Substitutions in an antibody Fv against a bacterial cold shock domain-containing protein

Target sequence: MRRKTGRWHKEQSSSSAPAGGYGFINPAQGGEDVFVHYSVIQADGFRTLKEGDRVEYSVVETPKGYQAKDVVVLN

Starting Fv, with VH and VL each numbered sequentially: VH: QVQLQQSGADLVRPGASVKLSCTASGFTITRLYIHWVKQRPEQGLEWIGRIFPLKGSAKYAPKFQDKATLTADTSSNTAYLQLSSLTSEDTAVYYCGRGTTIDSWGQGTTLTVSS VL: DIVMTQSQKLMSTSVGDRVSITCKASQIVDIIVAWYQQKPGQSPKPLIYLADTRNTGVPDRFTGSGSGTDFTLTINNVQSDDLADYFCLQGFNYPFTFGAGTKLELK

Folding the sequences together gives this model.
Amino acid sequence: MRRKTGRWHKEQSSSSAPAGGYGFINPAQGGEDVFVHYSVIQADGFRTLKEGDRVEYSVVETPKGYQAKDVVVLN
Amino acid sequence: QVQLQQSGADLVRPGASVKLSCTASGFTITRLYIHWVKQRPEQGLEWIGRIFPLKGSAKYAPKFQDKATLTADTSSNTAYLQLSSLTSEDTAVYYCGRGTTIDSWGQGTTLTVSS
Amino acid sequence: DIVMTQSQKLMSTSVGDRVSITCKASQIVDIIVAWYQQKPGQSPKPLIYLADTRNTGVPDRFTGSGSGTDFTLTINNVQSDDLADYFCLQGFNYPFTFGAGTKLELK
């Protein structure tokens, strides 16, 4: 599974870091945004993620579009 | 392709310690969770814990907190499970697994603790 | 610990049937449930994650559904190759916990 990088964007407000929520990654190499469910963000990353943060992730193509797995904050 | 290769079967005496290995190929473990799972016929699958190799930080299930130690060596792309003070209850197949969704599993290591 | 209960320990079926295997969590686990297939002498094979998303290479006759506490793995048009053990996993809270499994066998 190839690792990619991109910028994190929160699409919907979340009341807390572990609460249900989602966002998107804008891939560094361009292309379609990649959907991120909060539960695939590793370590303490979800609690520390800020708009525009750099992330590393794996991408999976699904019938509904691209989804991320194993998301980690780089900065 | 993506593979987790585990160390071979082991036969050990009660009271000893053992260190099982899980080496990745086709990907780098540094920024991915590596999980460890115990399987026994009567007890099913039990999650032991996981390590985040970049930080060396581990989380353990409470029942394994005094039994298991998870480590990783990013330079060799290998994760380790150390089991201490072995008893017959530690006889099992041990698997390593990758990622937040555990989307790839090693082939398993059979550990037999015989008195 | 969150208990994942698979109330059906053994299910008998025939090739071509539709089978539903259930898993109930003792607490809300959102959609953070995965399903695995295991055959004797083999490691678990990933089928579904996040309740309904198929892993790469999994045939579309395998579907997952549910949220909260009640989850279902459905196998449409059962093939002889699908005869195996099936178990769920919750990854919502540590420790991660597995269901005890459901064995699918041929009538």
């Amino acid at each position: 599974m190839r690792r990619k990088t991109g910028r994190w964007h929160k699409e919907q407000s979340s009341s807390s870091a572990p609460a249900g929520g989602y966002g998107f990654i804008n891939p560094a190499q361009g292309g379609e945004d990649v959907f991120v469910h909060y539960s695939v963000i590793q370590a303490d990353g979800f609690r520390t993620l800020k708009e525009g943060d750099r992330v590393e992730y794996s991408v999976v193509e699904t019938p509904k579009g691209y989804q991320a797995k194993d998301v980690v904050v780089l900065n | 392709q993506v593979q987790l290769q585990q160390s071979g079967a082991d036969l050990v005496r009660p009271g000893a310690s053992v260190k099982l290995s899980c080496t990745a190929s086709g990907f780098t473990i540094t920024r991915l969770y590596i999980h460890w799972v115990k399987q026994r016929p009567e007890q099913g699958l039990e999650w032991i814990g996981r390590i985040f190799p970049l930080k060396g930080s581990a989380k353990y299930a409470p029942k394994f907190q005094d039994k298991a130690t998870l480590t990783a060596d990013t330079s060799s792309n290998t994760a380790y499970l150390q089991l201490s003070s072995l008893t017959s209850e530690d006889t099992a197949v041990y698997y390593c697994g990758r990622g937040t969704t555990i989307d790839s599993w090693g082939q398993g290591t059979t550990l037999t603790v015989s008195s | 610990d969150i208990v994942m209960t698979q109330s059906q320990k053994l299910m008998s079926t025939s090739v071509g049937d539709r089978v539903s295997i259930t898993c109930k969590a003792s607490q809300i686990v959102d959609i953070i449930v995965a399903w695995y297939q295991q055959k004797p002498g083999q490691s678990p094979k990933p089928l579904i994650y996040l309740a309904d998303t198929r892993n790469t290479g999994v045939p579309d006759r395998f579907t997952g559904s549910g949220s909260g506490t009640d989850f279902t793995l459905t196998i449409n048009n059962v093939q002889s190759d699908d005869l195996a053990d099936y178990f769920c996993l919750q990854g919502f809270n540590y420790p991660f916990t597995f269901g005890a499994g459901t064995k699918l066998e041929l009538k």

All structures and binding outcomes here are computer predictions, not measurements.

Round 1. Would VL L50I hurt how this binder sticks to the target?

Result: Yes, it's predicted to hurt, so the starting design remains the current lead. VL L50, in CDR-L2, rests against target H37, while the variant cannot be placed on the target with confidence. Isoleucine branches closer to the backbone and may fit poorly beside that ring.

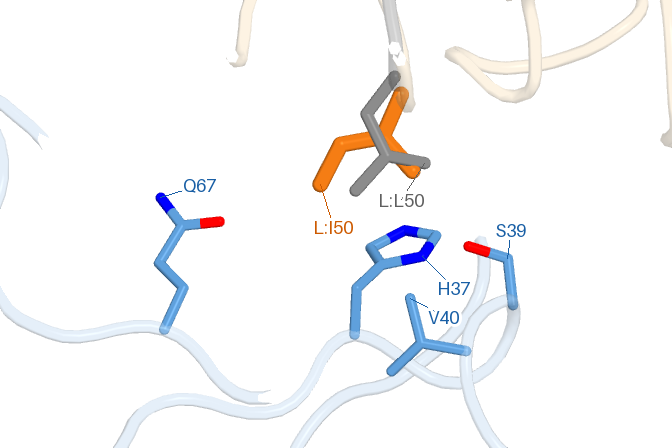
VL L50I near target H37, S39, V40 and Q67, with the old side chain gray, the new one orange and target residues blue. The close-ups each come from a single predicted structure, whose polar contacts are dashed; a bond that most other predictions lack is treated as absent in the text.

Round 2. If VH L32E + VH D103E were made, would you call the result a stronger or weaker binder?

Result: Weaker, by prediction, and both are dropped. VH L32 in CDR-H1 lies against target D70, and VH D103 in CDR-H3 forms a salt bridge with target K69, also near D70. The variant yields no reliable bound structure. Another negative charge beside target D70 could be repelled, but the two effects cannot be separated.

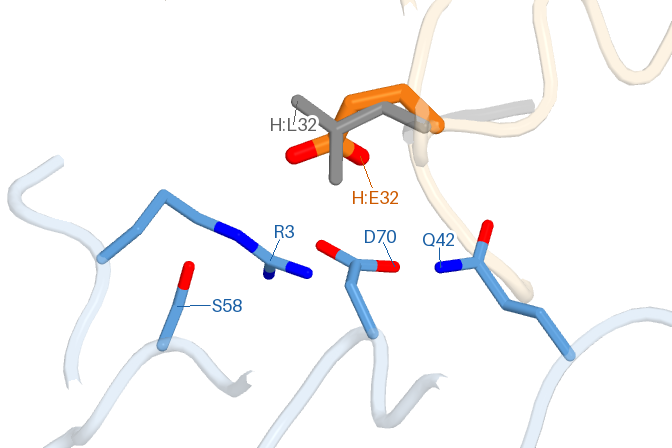
VH L32E, laid onto the earlier design's pose, near target R3, Q42, S58 and D70.

Round 3. Claim: the VH F52L variant is a better binder than the current lead. Agree or disagree?

Result: Disagree; it's predicted to be about equal, and the lead stands. VH F52 in CDR-H2 covers target Q42 and A43, whereas the smaller leucine only grazes Q42. New hydrogen bonds, from VH S57 to target D44 and from the VL G91 backbone to target R47, may offset the loss.

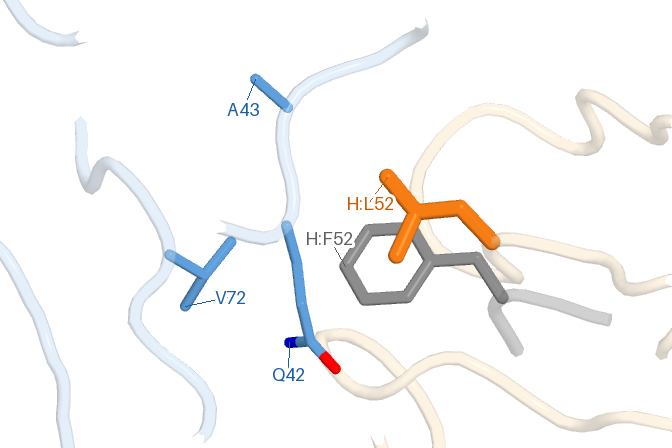
VH F52L near target Q42, A43 and V72.

Round 4. If we introduced VL I32V, should we expect the binder to improve?

Result: Yes, improvement is expected, and this becomes the current lead. VL I32 in CDR-L1 touches target H37, Y38 and S39; valine, one carbon smaller, keeps only S39. Elsewhere, VH Y33 and F52 let go of target A43, while target D44 gains a salt bridge with VH R50, a hydrogen bond with VH S57 and contact with VH F52. The trimmed side chain may let the Fv settle differently.

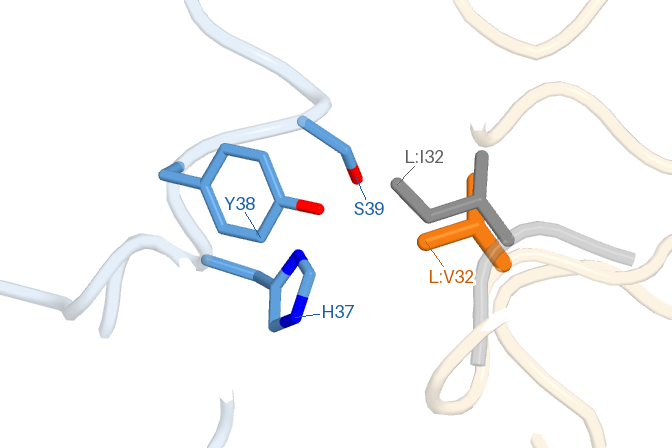
VL I32V near target H37, Y38 and S39.

Round 5. Is the VH F52L + VL G91T variant a stronger binder than the current lead?

Result: Yes, it's predicted to be stronger, and both substitutions carry forward. VH F52 now sits against target D44 and F46, while leucine just brushes target Q42. VH Y33 regains its hydrogen bond to the target A43 backbone, the VH R50 and S57 links to target D44 disappear, and VH D103 fits less closely against target K69. VL position 91, in CDR-L3, has no lasting target contact before or after. The contacts don't explain the gain, and because VH F52L was tested alone on a different lead, neither substitution can take the credit.

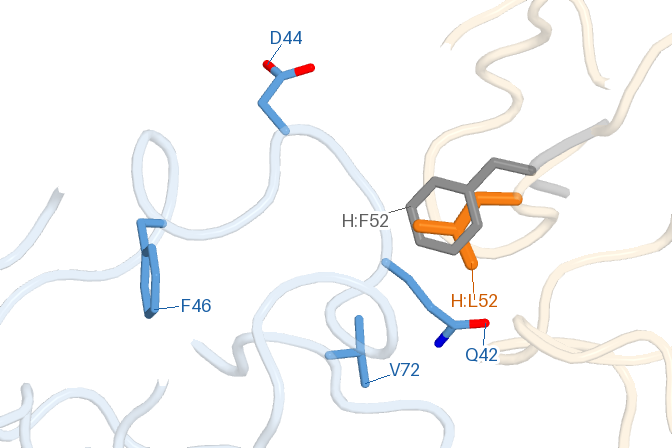
VH F52L near target Q42, D44, F46 and V72.

Round 6. Would VH R31T hurt how this binder sticks to the target?

Result: No, it's actually predicted to help, and it joins the current lead. VH R31 in CDR-H1 forms a salt bridge with target E56 and lies along V72 and L74. Threonine gives up the bridge and L74 but keeps a backbone hydrogen bond to target Q42. It nestles against target E56 and V72, hydrogen-bonds to E56, and bonds to target R3 through both backbone and side chain. VH L32 also reaches R3, and VH S57 regains target D44. A short polar side chain seems to let this loop sit closer.

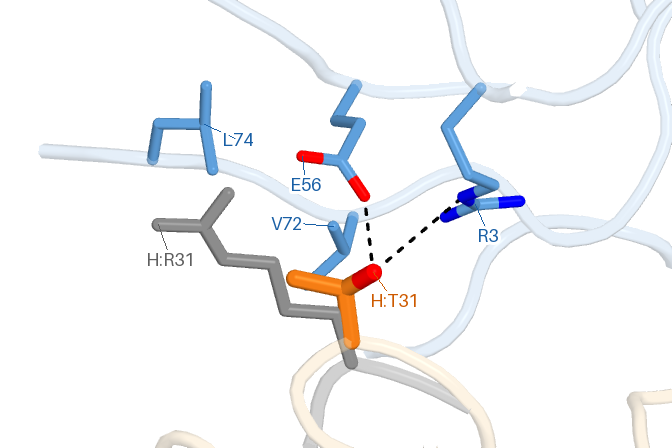
VH R31T near target R3, E56, V72 and L74.

Round 7. If VL V29I were made, would you call the result a stronger or weaker binder?

Result: Neither; predicted binding is comparable, and the lead is unchanged. Neither side chain at this CDR-L1 position makes steady contact with the target, so the added carbon probably has nothing to engage.

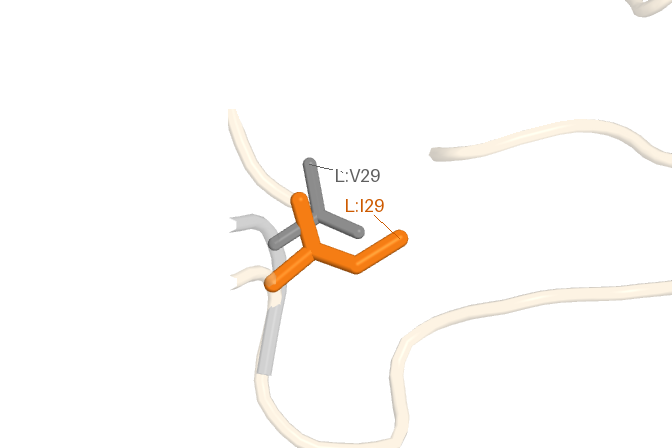
VL V29I, with no target residue close enough to be drawn.

Round 8. Claim: the VH T31A variant is a better binder than the current lead. Agree or disagree?

Result: Disagree; it's predicted to bind worse, so threonine stays. Alanine keeps the backbone hydrogen bonds to target R3 and Q42, but loses the side-chain bonds to R3 and E56 and the snug fit against E56 and V72. VH Y33 also loses its bond to target A43. Smallness alone appears insufficient.

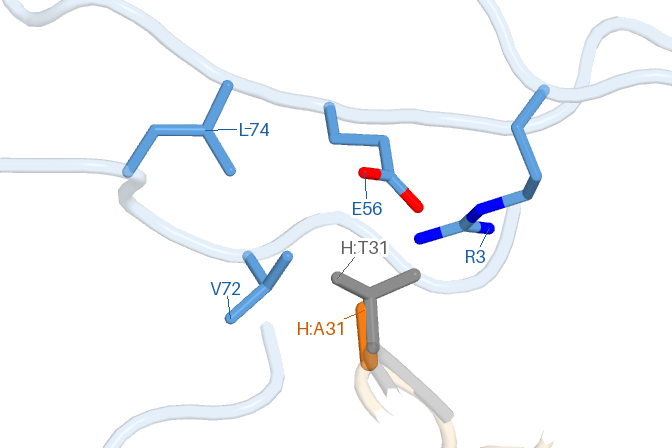
VH T31A near target R3, E56, V72 and L74.

Round 9. If we introduced VH T31Y + VL F92W, should we expect the binder to improve?

Result: No, a large decline is expected, and neither is kept. VH Y31 lies across target E56, V72 and L74 without threonine's hydrogen bonds to R3 and E56. In CDR-L3, VL F92 only skims target Y38, while tryptophan presses against Y38 and G20. VL D30 moves its hydrogen bond from target Y38 to H37, and VH T101 loses its bond to target K69. The lost polar contacts may outweigh the added packing, though this round isolates neither substitution.

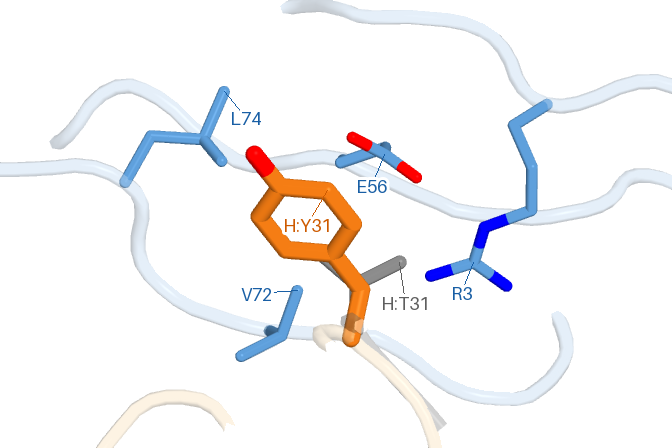
VH T31Y near target R3, E56, V72 and L74.

Round 10. Is the VL Y49Q variant a stronger binder than the current lead?

Result: No, it's modelled as equivalent and is not adopted. Framework residue VL Y49 leans on target K69, and glutamine hydrogen-bonds to that lysine instead. VL D52 and F92 gain contact with target P63 and Y38 respectively, while VL L50 leaves target H37 and VH T101 loosens against K69. VL D30 again swaps target Y38 for H37. The trades appear to cancel.

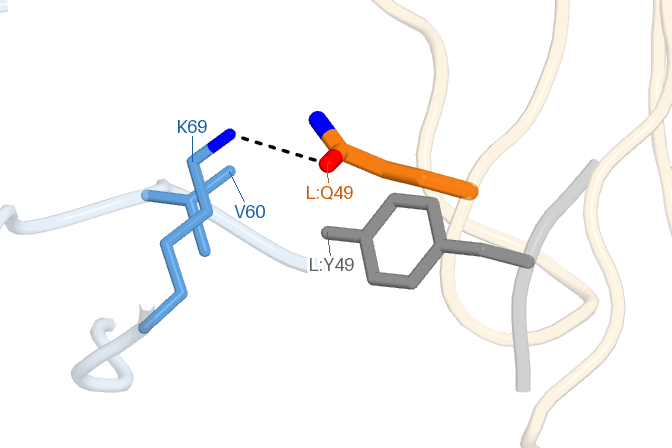
VL Y49Q near target V60 and K69.

Round 11. Would VL F92Y hurt how this binder sticks to the target?

Result: No, the prediction shows no real effect, and the lead holds. Either ring makes only glancing contact with target Y38, and the added hydroxyl finds no partner on the target.

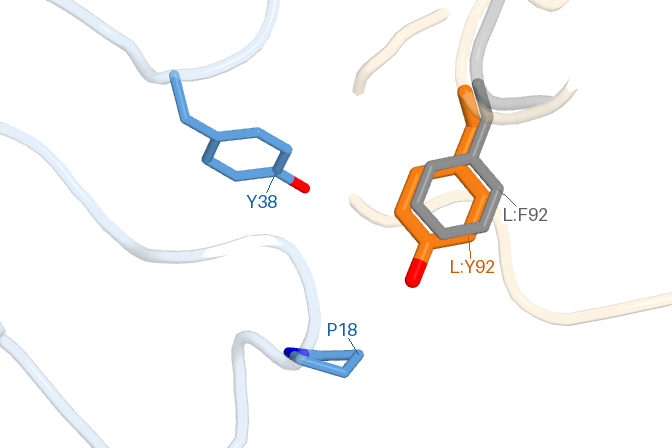
VL F92Y near target P18 and Y38.

Round 12. If VH T31F were made, would you call the result a stronger or weaker binder?

Result: Much weaker, as computed, so it is discarded. Like tyrosine, phenylalanine keeps the backbone bond to target Q42 and covers E56, V72 and L74, but forfeits the hydrogen bonds to R3 and E56. VH L32 also loses target R3, although VL F92 gains contact with target Y38. A bulky ring probably holds CDR-H1 away from R3, which could also account for round 9.

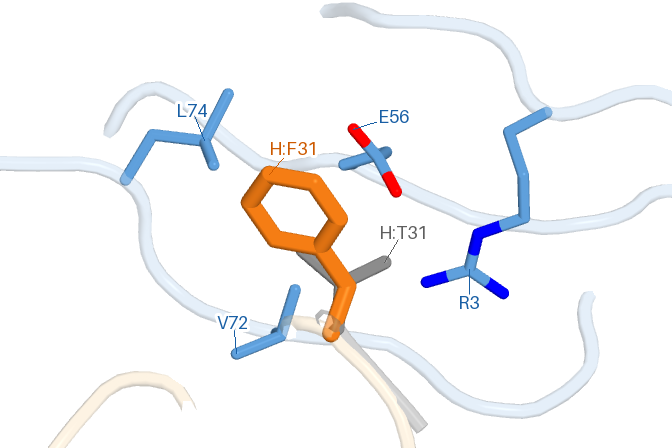
VH T31F near target R3, E56, V72 and L74.

Round 13. Claim: the VH Y33H + VH T101A variant is a better binder than the current lead. Agree or disagree?

Result: Disagree; it's predicted to bind far worse, and both are dropped. VH H33 retains tyrosine's contacts with target Q42 and adds a hydrogen bond there, but no longer bonds to the target A43 backbone. In CDR-H3, VH T101 touches and hydrogen-bonds to target K69, whereas alanine does neither. Either loss could matter, and closer contact between VL F92 and target Y38 does not compensate.

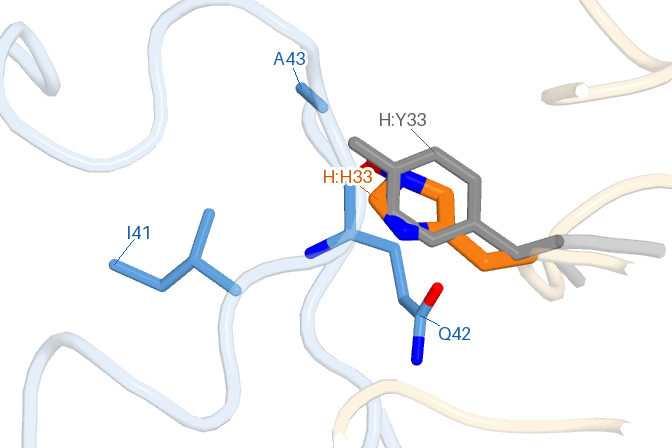
VH Y33H near target I41, Q42 and A43.

Round 14. If we introduced VH L52T, should we expect the binder to improve?

Result: No, a steep decline is expected, so leucine stays. VH L52 lightly touches target Q42 and V72. Threonine instead sits against target D44 and hydrogen-bonds to it, with VH K55 joining in. VH D103 and VL D30 gain contacts too, but VH T31 loses its hydrogen bonds to target R3 and E56. The pull toward D44 may draw CDR-H1 away from more valuable partners.

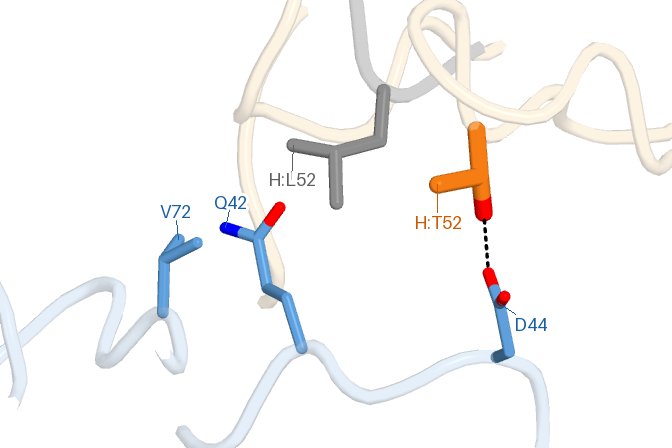
VH L52T near target Q42, D44 and V72.

Round 15. Is the VL V29I + VL T53I variant a stronger binder than the current lead?

Result: No, predicted binding is equivalent, and neither is kept. VL position 29 still has no steady target contact. VL T53 in CDR-L2 has none either, and isoleucine there only just reaches target Q67. VL D30 gains a hydrogen bond to target H37 while VH T31 loses its side-chain bond to target R3, perhaps an even exchange.

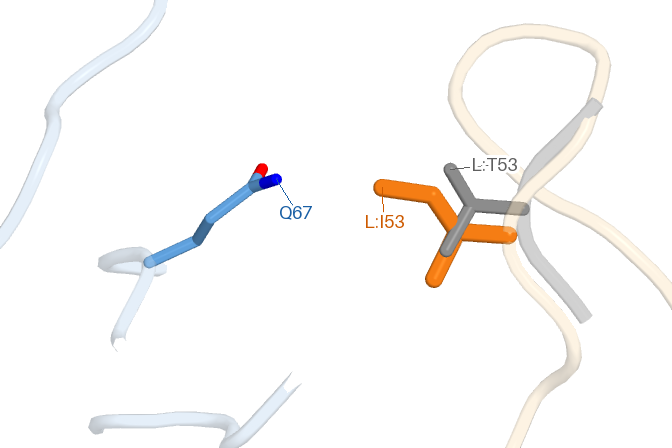
VL T53I near target Q67.

The best design overall is the lead from round 6, carrying VH R31T + VH F52L + VL I32V + VL G91T. It is predicted to bind far better than the starting design, with moderate confidence in its modelled interface.

Its sequence: VH: QVQLQQSGADLVRPGASVKLSCTASGFTITTLYIHWVKQRPEQGLEWIGRILPLKGSAKYAPKFQDKATLTADTSSNTAYLQLSSLTSEDTAVYYCGRGTTIDSWGQGTTLTVSS VL: DIVMTQSQKLMSTSVGDRVSITCKASQIVDIVVAWYQQKPGQSPKPLIYLADTRNTGVPDRFTGSGSGTDFTLTINNVQSDDLADYFCLQTFNYPFTFGAGTKLELK

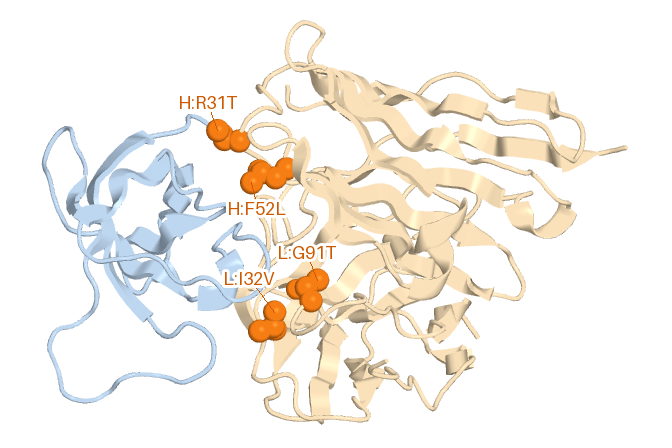
The whole final complex, with the target pale blue, the binder pale orange and the side chains that differ from the start as orange spheres.

What does this target want from a binder? The predictions favor an interface carried mainly by CDR-H1 and CDR-H3. VH position 31 does best with threonine, compact and able to hydrogen-bond to target R3 and E56. Beside it, VH L32 offers a nonpolar surface to target R3 and D70, and VH Y33 spans target Q42 and the A43 backbone. In CDR-H3, the small polar VH T100 and T101 bond to target D70 and K69, and the acidic VH D103 pairs with K69. Apart from position 31, these roles rest on modelled contacts and, at most, paired substitutions.

Around that core, the predictions favor the smaller valine at VL 32 against target S39, leucine at VL 50 against target H37, and a hydrophobic residue such as leucine at VH 52. They are indifferent to the substitutions tried at VL 29, 49 and 53, and to tyrosine at VL 92. They disfavor alanine and especially aromatic rings at VH 31, threonine at VH 52, isoleucine at VL 50, and the pairs VH L32E + VH D103E and VH Y33H + VH T101A. Above all, they favor preserving the hold of CDR-H1 on target R3 and E56 over adding contacts elsewhere.